User: A leucine on the target lies where two helices of my 82-residue minibinder come together. The target is a bacterial sequence annotated as pancreas/duodenum homeobox protein 1.

Target: MQAPDTNTFAALFERETLDRIFPADRADRFFEALLGDPEEGAYDIRLRYNSFQNGQLLFDLELHQRPKKCLACNLTYGLPTVFARHPIINVQEVVDQIGRLLEGRGHCKGWTLGATQERSRKLHIVPLIIDWEA

Starting binder: DEEEEDEEELKEEFYRLLAAFKNAISTRMRRAGGDKARFLKRIEDRLEDLEEQAKNMDGAEIRKAYDTADLLWILFLGMFAR

Co-folded model of the target and the binder:
Amino acid sequence: MQAPDTNTFAALFERETLDRIFPADRADRFFEALLGDPEEGAYDIRLRYNSFQNGQLLFDLELHQRPKKCLACNLTYGLPTVFARHPIINVQEVVDQIGRLLEGRGHCKGWTLGATQERSRKLHIVPLIIDWEA
Amino acid sequence: DEEEEDEEELKEEFYRLLAAFKNAISTRMRRAGGDKARFLKRIEDRLEDLEEQAKNMDGAEIRKAYDTADLLWILFLGMFAR
Repeated sequence: MQAPDTNTFAALFERETLDRIFPADRADRFFEALLGDPEEGAYDIRLRYNSFQNGQLLFDLELHQRPKKCLACNLTYGLPTVFARHPIINVQEVVDQIGRLLEGRGHCKGWTLGATQERSRKLHIVPLIIDWEA
Repeated sequence: DEEEEDEEELKEEFYRLLAAFKNAISTRMRRAGGDKARFLKRIEDRLEDLEEQAKNMDGAEIRKAYDTADLLWILFLGMFAR
């Protein structure tokens, strides 16, 4: 069995599919648990596919600034550790669901979250790095 | 017996964490501007709410509150890592 190329993964990991794996309401539940009120959250969280490189599937947890909030001002460098541990973000469940989409093409061996990257004032990402085996 | 002692010890650890965290927030608040100061105040208010709620929490609820405070601590440290 041979690893699919980047175009095959892109077809598996379309935006609508990933929105089912990581629904938009998960951010509000996360902020309610952490801060006591979902309206205290500064960003929305979306799961997006990036690429396949060196035996790893790369996804982005995109942090989109909410209206009248300041993403850049307050939080994102601690988020890899927080997201990795938080039961509502539940990265292991996300990885499990991605693995089910890969049925017959390989499986996920493990994962980690990378350091926060600032793409713009209104968009930060937390990389999700999944070790993949064919 | 050991579960009751563990629960009491966990509550003591929780209150110690909250005290240290609130002190660290107060220190940083003096130098924080704008939106950082508002977020530090939100964290402070959250910790005070958890402290009040802890008066009536059982061991499982205290563990959850402790984990919440610990995650907030990690975010707090991240605000000052750059």

How do they meet?

Advisor: That leucine is Leu34. The binder's helix 2 runs past it and the target's Leu35 and Glu40, while helix 3 covers it and reaches the target's Leu79, Val82 and Arg85. All structures and binding changes here are computed, not measured.

User: In helix 2, binder Arg46 hydrogen-bonds to the backbone of target Ala33 and Leu34. In helix 3, Leu72 rests on Leu34. Would R46F with L72I hurt binding?

Advisor: Yes, it's predicted to hurt badly. No reliable bound arrangement emerges. Phenylalanine's side chain cannot make arginine's hydrogen bonds, which may be the cause.

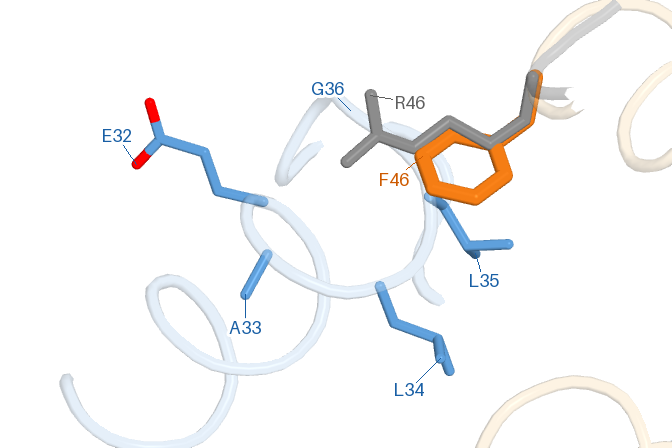
R46F laid onto the earlier pose, with the old side chain gray, the new one orange and target Glu32 through Gly36 blue. These views use one predicted model apiece and draw its polar contacts as dashes; some don't hold up in repeat predictions, and the text doesn't count them.

User: Binder Asp70, in helix 3, forms a salt bridge with target Arg85. What's the outcome of D70Q plus R46Q, which again replaces the backbone-bonding arginine?

Advisor: A large predicted reduction. Gln46 keeps only its contact with target Leu35, Gln70 just grazes Arg85, and binder Phe39 leaves target Asn74. Losing both polar anchors probably explains it.

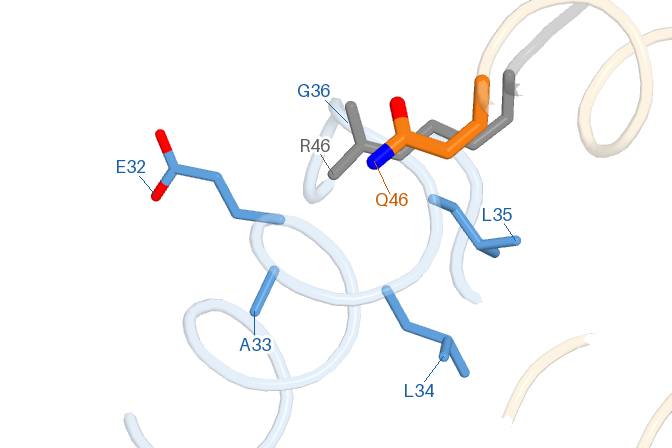
R46Q beside target Glu32 through Gly36.

User: Suppose R46N and L72V were present, changing the same pair of Leu34 contacts as the first design. Would the binder be poorer?

Advisor: Yes, far poorer in the prediction, with no trustworthy placement. Both side chains are shorter and may fail to reach the target.

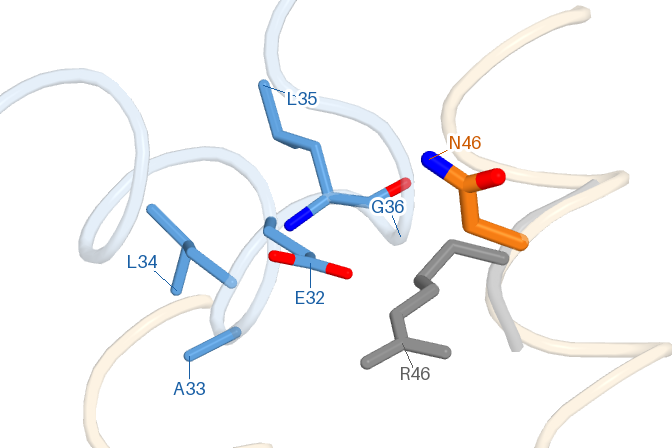
R46N laid onto the earlier pose, near target Ala33, Leu34 and Leu35.

User: Binder Leu75, in helix 3, sits against target Leu34, Gly78, Leu79 and Val82. After L75Y, with L72I at the neighbouring Leu34 contact, does binding go down?

Advisor: No, predicted binding goes up, and this design becomes the current lead. Ile72 still touches Leu34. Tyr75 nestles among target Phe30, Leu34, Thr76, Leu79 and Val82, hydrogen-bonds to Tyr43 and the Asn74 backbone, and bonds to Thr76 through its own backbone. A ring tipped with a hydroxyl seems suited to this greasy pocket with polar partners, though the two mutations aren't separated.

Elsewhere, binder Arg38 gains a salt bridge to target Glu40, and binder Gly78 a backbone hydrogen bond to target Tyr77, while Arg46 loses its bond to Leu34.

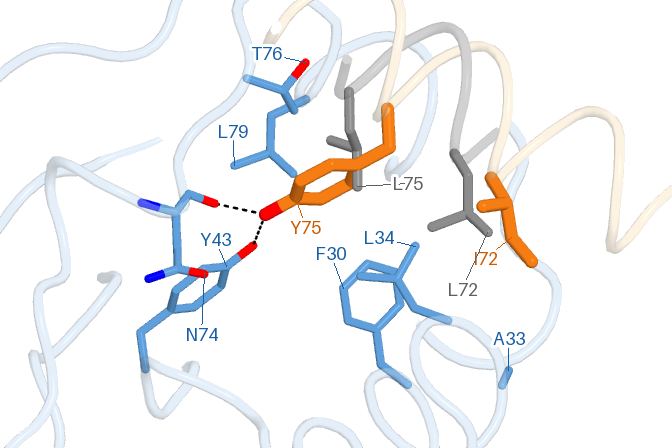
L75Y and L72I among target Phe30, Leu34, Tyr43, Asn74 and Leu79.

User: Binder Arg42, in helix 2, bonds to the target's Leu35 backbone and touches Glu40. Thr68, in helix 3, now only brushes target Ala33. Would skipping R42K with T68I mean missing a better binder?

Advisor: No, predicted binding declines. Ile68 makes only glancing contact. Lys42 gives up the backbone bond and forms a salt bridge with Glu40, while Arg38 loses its own, so the lysine may be competing for that partner.

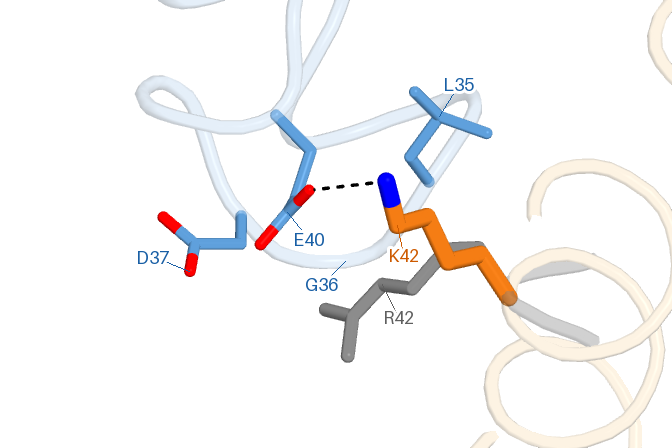
R42K beside target Leu35, Gly36, Asp37 and Glu40.

User: Would R42N and T68N, replacing that same arginine and threonine, hurt binding?

Advisor: No, they're predicted to help, and both join the current lead. Asn42 touches target Leu35 and hydrogen-bonds to Glu40, leaving Arg38's salt bridge intact. Asn68 lies against target Ala33 and bonds to its backbone. Neutral amides plausibly add hydrogen bonds without competing charge, but either mutation could carry the gain.

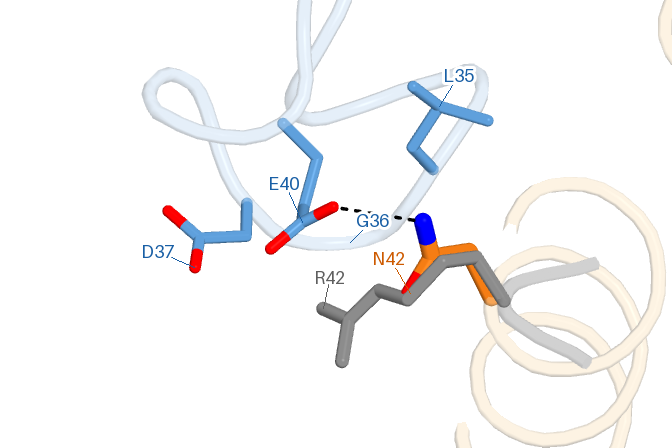
R42N beside target Leu35, Gly36, Asp37 and Glu40.

User: Binder Glu4, in helix 1, has no lasting target contact, while Tyr75 fills the pocket by target Tyr43. What's the outcome of E4S with Y75L?

Advisor: A large predicted reduction, with no dependable pose. Losing tyrosine's ring and hydroxyl is the likelier cause, although the contacts don't explain why leucine fares so badly here when the starting binder docks with it.

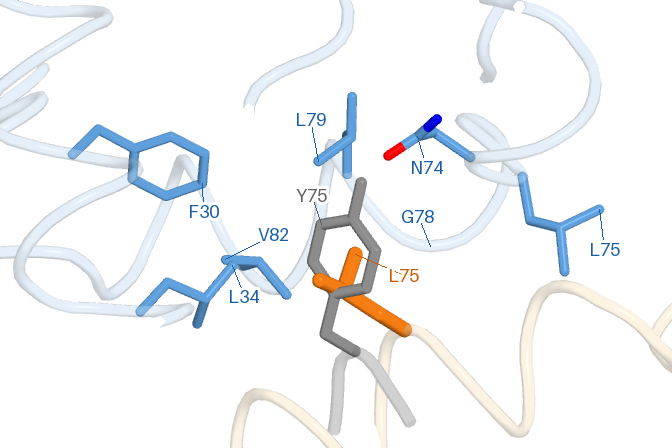
Y75L among target Phe30, Leu34, Leu79 and Val82.

User: Suppose R38K changed helix 2's salt bridge to target Glu40, and Y75N the pocket tyrosine. Would the binder be poorer?

Advisor: Yes, it's expected to be much poorer, and its placement is uncertain. Lysine keeps the charge, so suspicion falls on asparagine, which can hydrogen-bond but is probably too small and polar for the pocket.

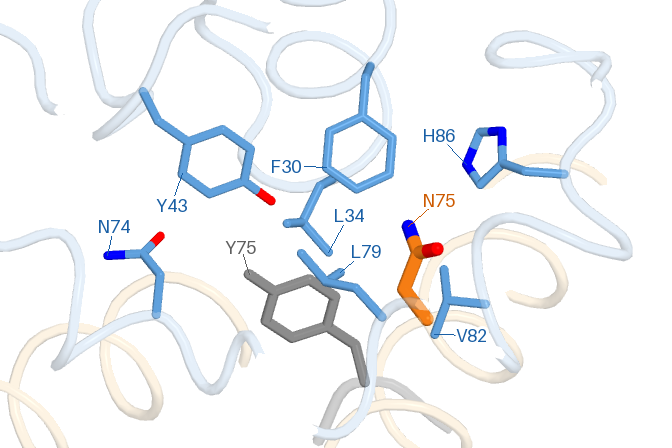
Y75N among target Phe30, Leu34, Tyr43 and Asn74.

User: Binder Phe39, in helix 2, leans on target Leu35. Met79, in helix 3, touches target Asn74 and bonds through its backbone to Thr76. After F39M and M79E, does binding go down?

Advisor: Yes, predicted binding falls steeply, leaving no convincing complex. Removing the ring may loosen the packing, and glutamate may bring an unpaired charge to the interface.

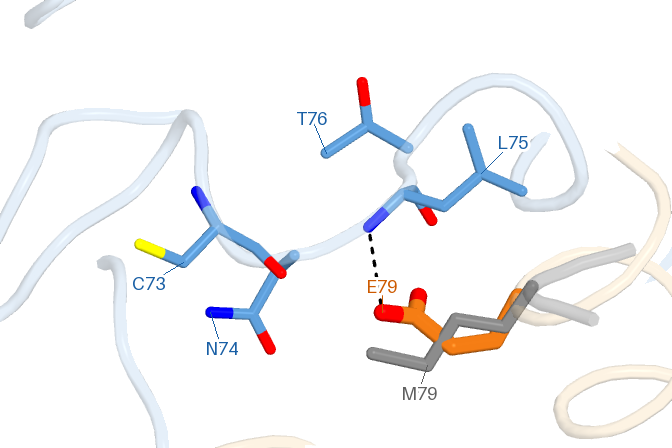
M79E beside target Cys73 through Thr76.

User: Binder Asn42 bonds to target Glu40, and Leu71, in helix 3, lies against target Arg85 and His86. Would dropping N42K with L71S mean missing a better binder?

Advisor: No, computed binding is far weaker, with no reliable pose. Serine probably offers too little nonpolar surface, and lysine at 42 may again disturb the pairing with Glu40.

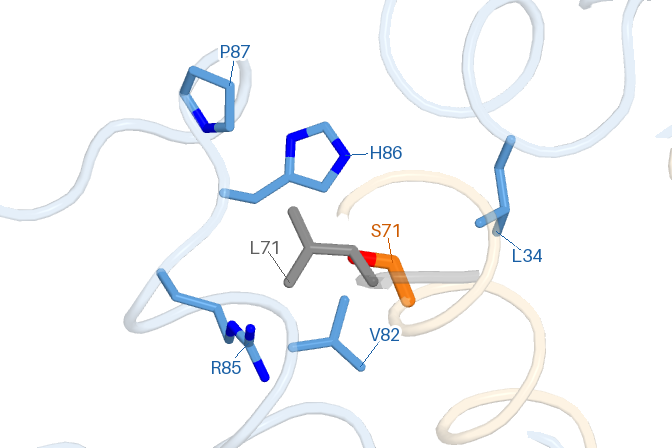
L71S near target Val82, Arg85, His86 and Pro87.

User: Binder Ile43, in helix 2, skims target Leu34 and Leu35, and Tyr75 bonds to target Tyr43 and Asn74. Would I43M with Y75F hurt?

Advisor: Yes, it's predicted to hurt greatly. Met43 touches Leu35, and Phe75 still meets target Leu34, Thr76 and Leu79, but tyrosine's hydrogen bonds are gone. Binder Asn42 also loses its bond to Glu40, though Arg46 regains one to Leu34. This suggests the hydroxyl matters, without ruling out harm from Met43.

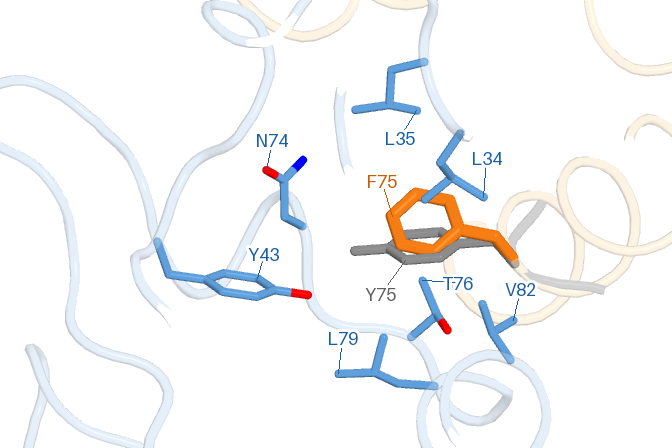
Y75F among target Leu34, Tyr43, Asn74, Thr76 and Leu79.

User: In helix 3, binder Ile72 contacts target Leu34, and Ile74 contacts target Thr81 and Val82. What's the outcome of I72Y with I74L?

Advisor: A large reduction in modelled binding, without a settled arrangement. Tyrosine may be too bulky beside Leu34, or leucine's different branching may fit poorly at 74.

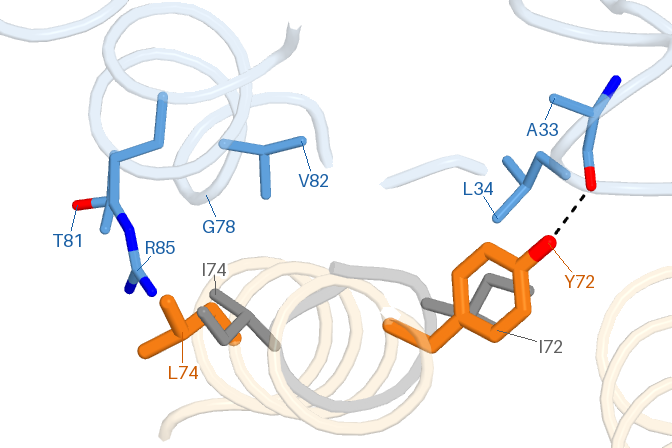
I74L and I72Y near target Leu34, Thr81 and Val82.

User: Suppose L71V and M79T were present, where the binder's leucine meets target Arg85 and His86 and its methionine meets Asn74. Would it bind more poorly?

Advisor: Yes, far more poorly by prediction, and no credible pose appears. Both replacements are shorter and branch near the backbone, which could cost reach and helix stability.

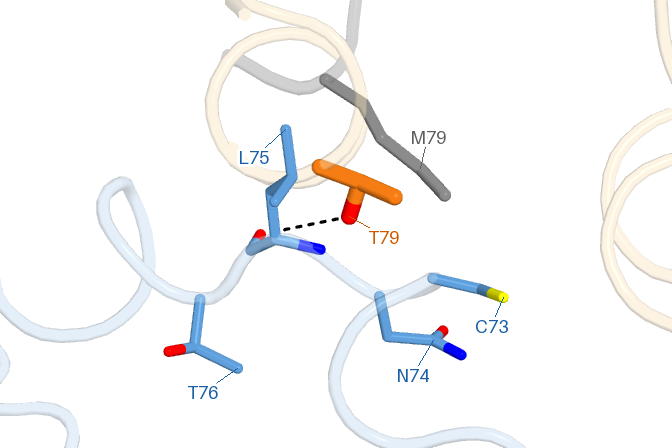
M79T beside target Cys73 through Thr76.

User: Binder Arg38 pairs with target Glu40, and Met79 rests on target Asn74. After R38Y and M79K, does binding go down?

Advisor: Yes, it's expected to drop sharply, and the new contacts can't be trusted. Tyrosine cannot form the salt bridge, and lysine, like glutamate, may be too polar to replace methionine.

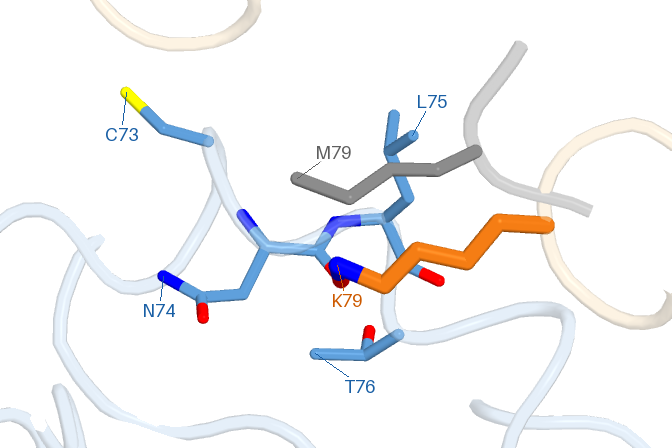
M79K beside target Cys73 through Thr76.

User: Binder Phe39 and Arg46 both touch target Leu35, and in the current lead Arg46 bonds to the backbone of Glu32 and Ala33. Would leaving out F39W with R46I mean missing a better binder?

Advisor: No, predicted binding declines heavily, with no firm placement. Isoleucine's side chain has no hydrogen-bond donor, and tryptophan may crowd Leu35.

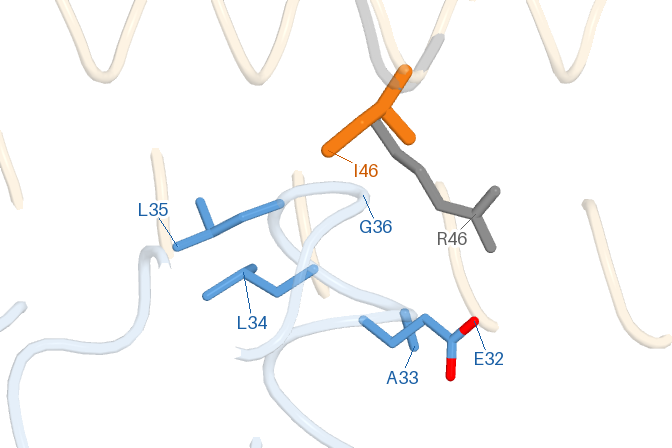
R46I laid onto the earlier pose, beside target Glu32 through Gly36.

User: Would N42D with L71V hurt, given that binder Asn42 bonds to target Glu40 and Leu71 covers target Arg85 and His86?

Advisor: Yes, the predicted loss is large, and the complex is poorly defined. Aspartate probably repels Glu40, while valine may fall short of leucine's partners.

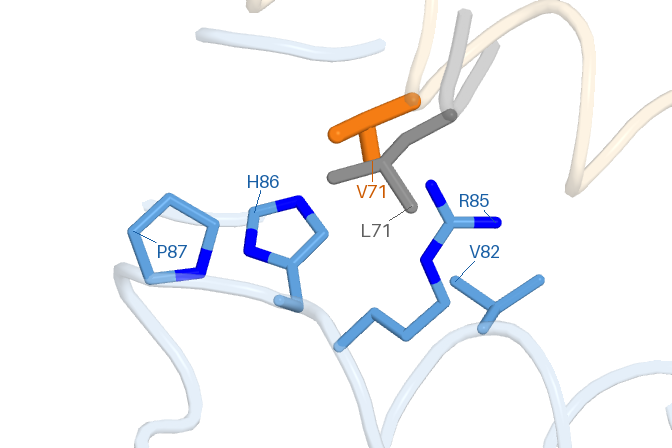
L71V near target Val82, Arg85, His86 and Pro87.

User: Binder Arg38 holds target Glu40, and Asn68 bonds to the target's Ala33 backbone. What's the outcome of R38N with N68G?

Advisor: A large computed reduction, again without a reliable pose. The mutations remove the charge and the amide behind those contacts, and glycine may also loosen helix 3.

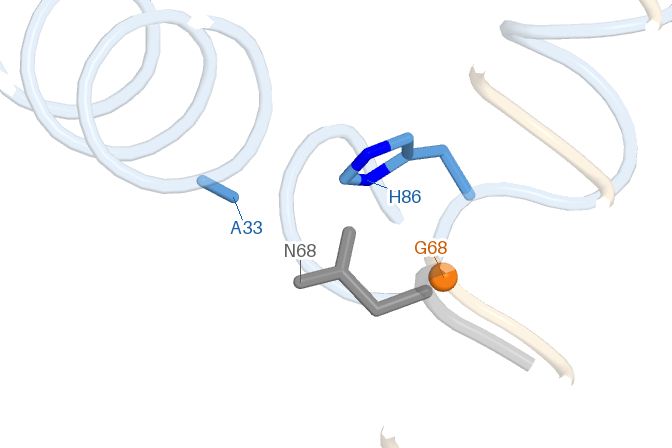
N68G near target Ala33 and His86.

User: Which design comes out best overall?

Advisor: The one carrying R42N, T68N, L72I and L75Y. It is predicted to bind far better than the starting binder, and its interface is modelled with confidence.

Final binder: DEEEEDEEELKEEFYRLLAAFKNAISTRMRRAGGDKARFLKNIEDRLEDLEEQAKNMDGAEIRKAYDNADLIWIYFLGMFAR

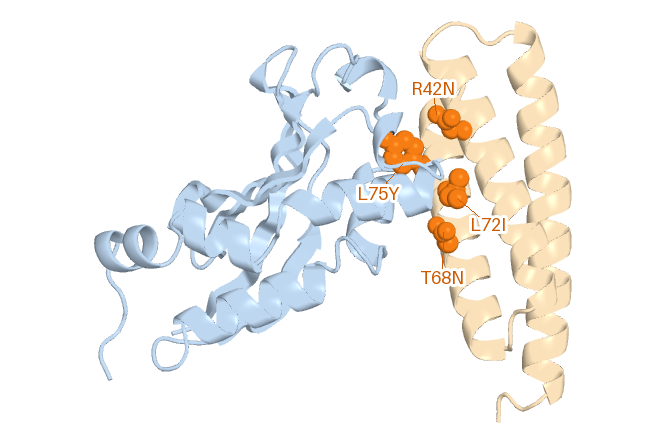
The final complex, with the target pale blue, the binder pale orange and side chains that differ from the start as orange spheres.

User: What does this target want from a binder?

Advisor: The predictions favor tyrosine at binder position 75, its ring among target Phe30, Leu34, Leu79 and Val82 and its hydroxyl within reach of Tyr43 and the Asn74 backbone. Around it they favor nonpolar side chains: binder Phe39 on target Leu35, Leu71 on Arg85 and His86, Ile72 on Leu34, Ile74 on Thr81 and Val82, and Met79 on Asn74.

For polar contacts, they favor binder Arg46 and Asn68 bonding to the target backbone around Ala33, and Asp70 pairing with target Arg85. Target Glu40 appears best served by the binder's charged Arg38 alongside a neutral Asn42.

They disfavor designs that replace Tyr75 or Arg46, shorten Leu71, put a charge at 79, or put lysine or aspartate at 42. Because every design changes two residues at once, each of these single-position preferences remains an inference.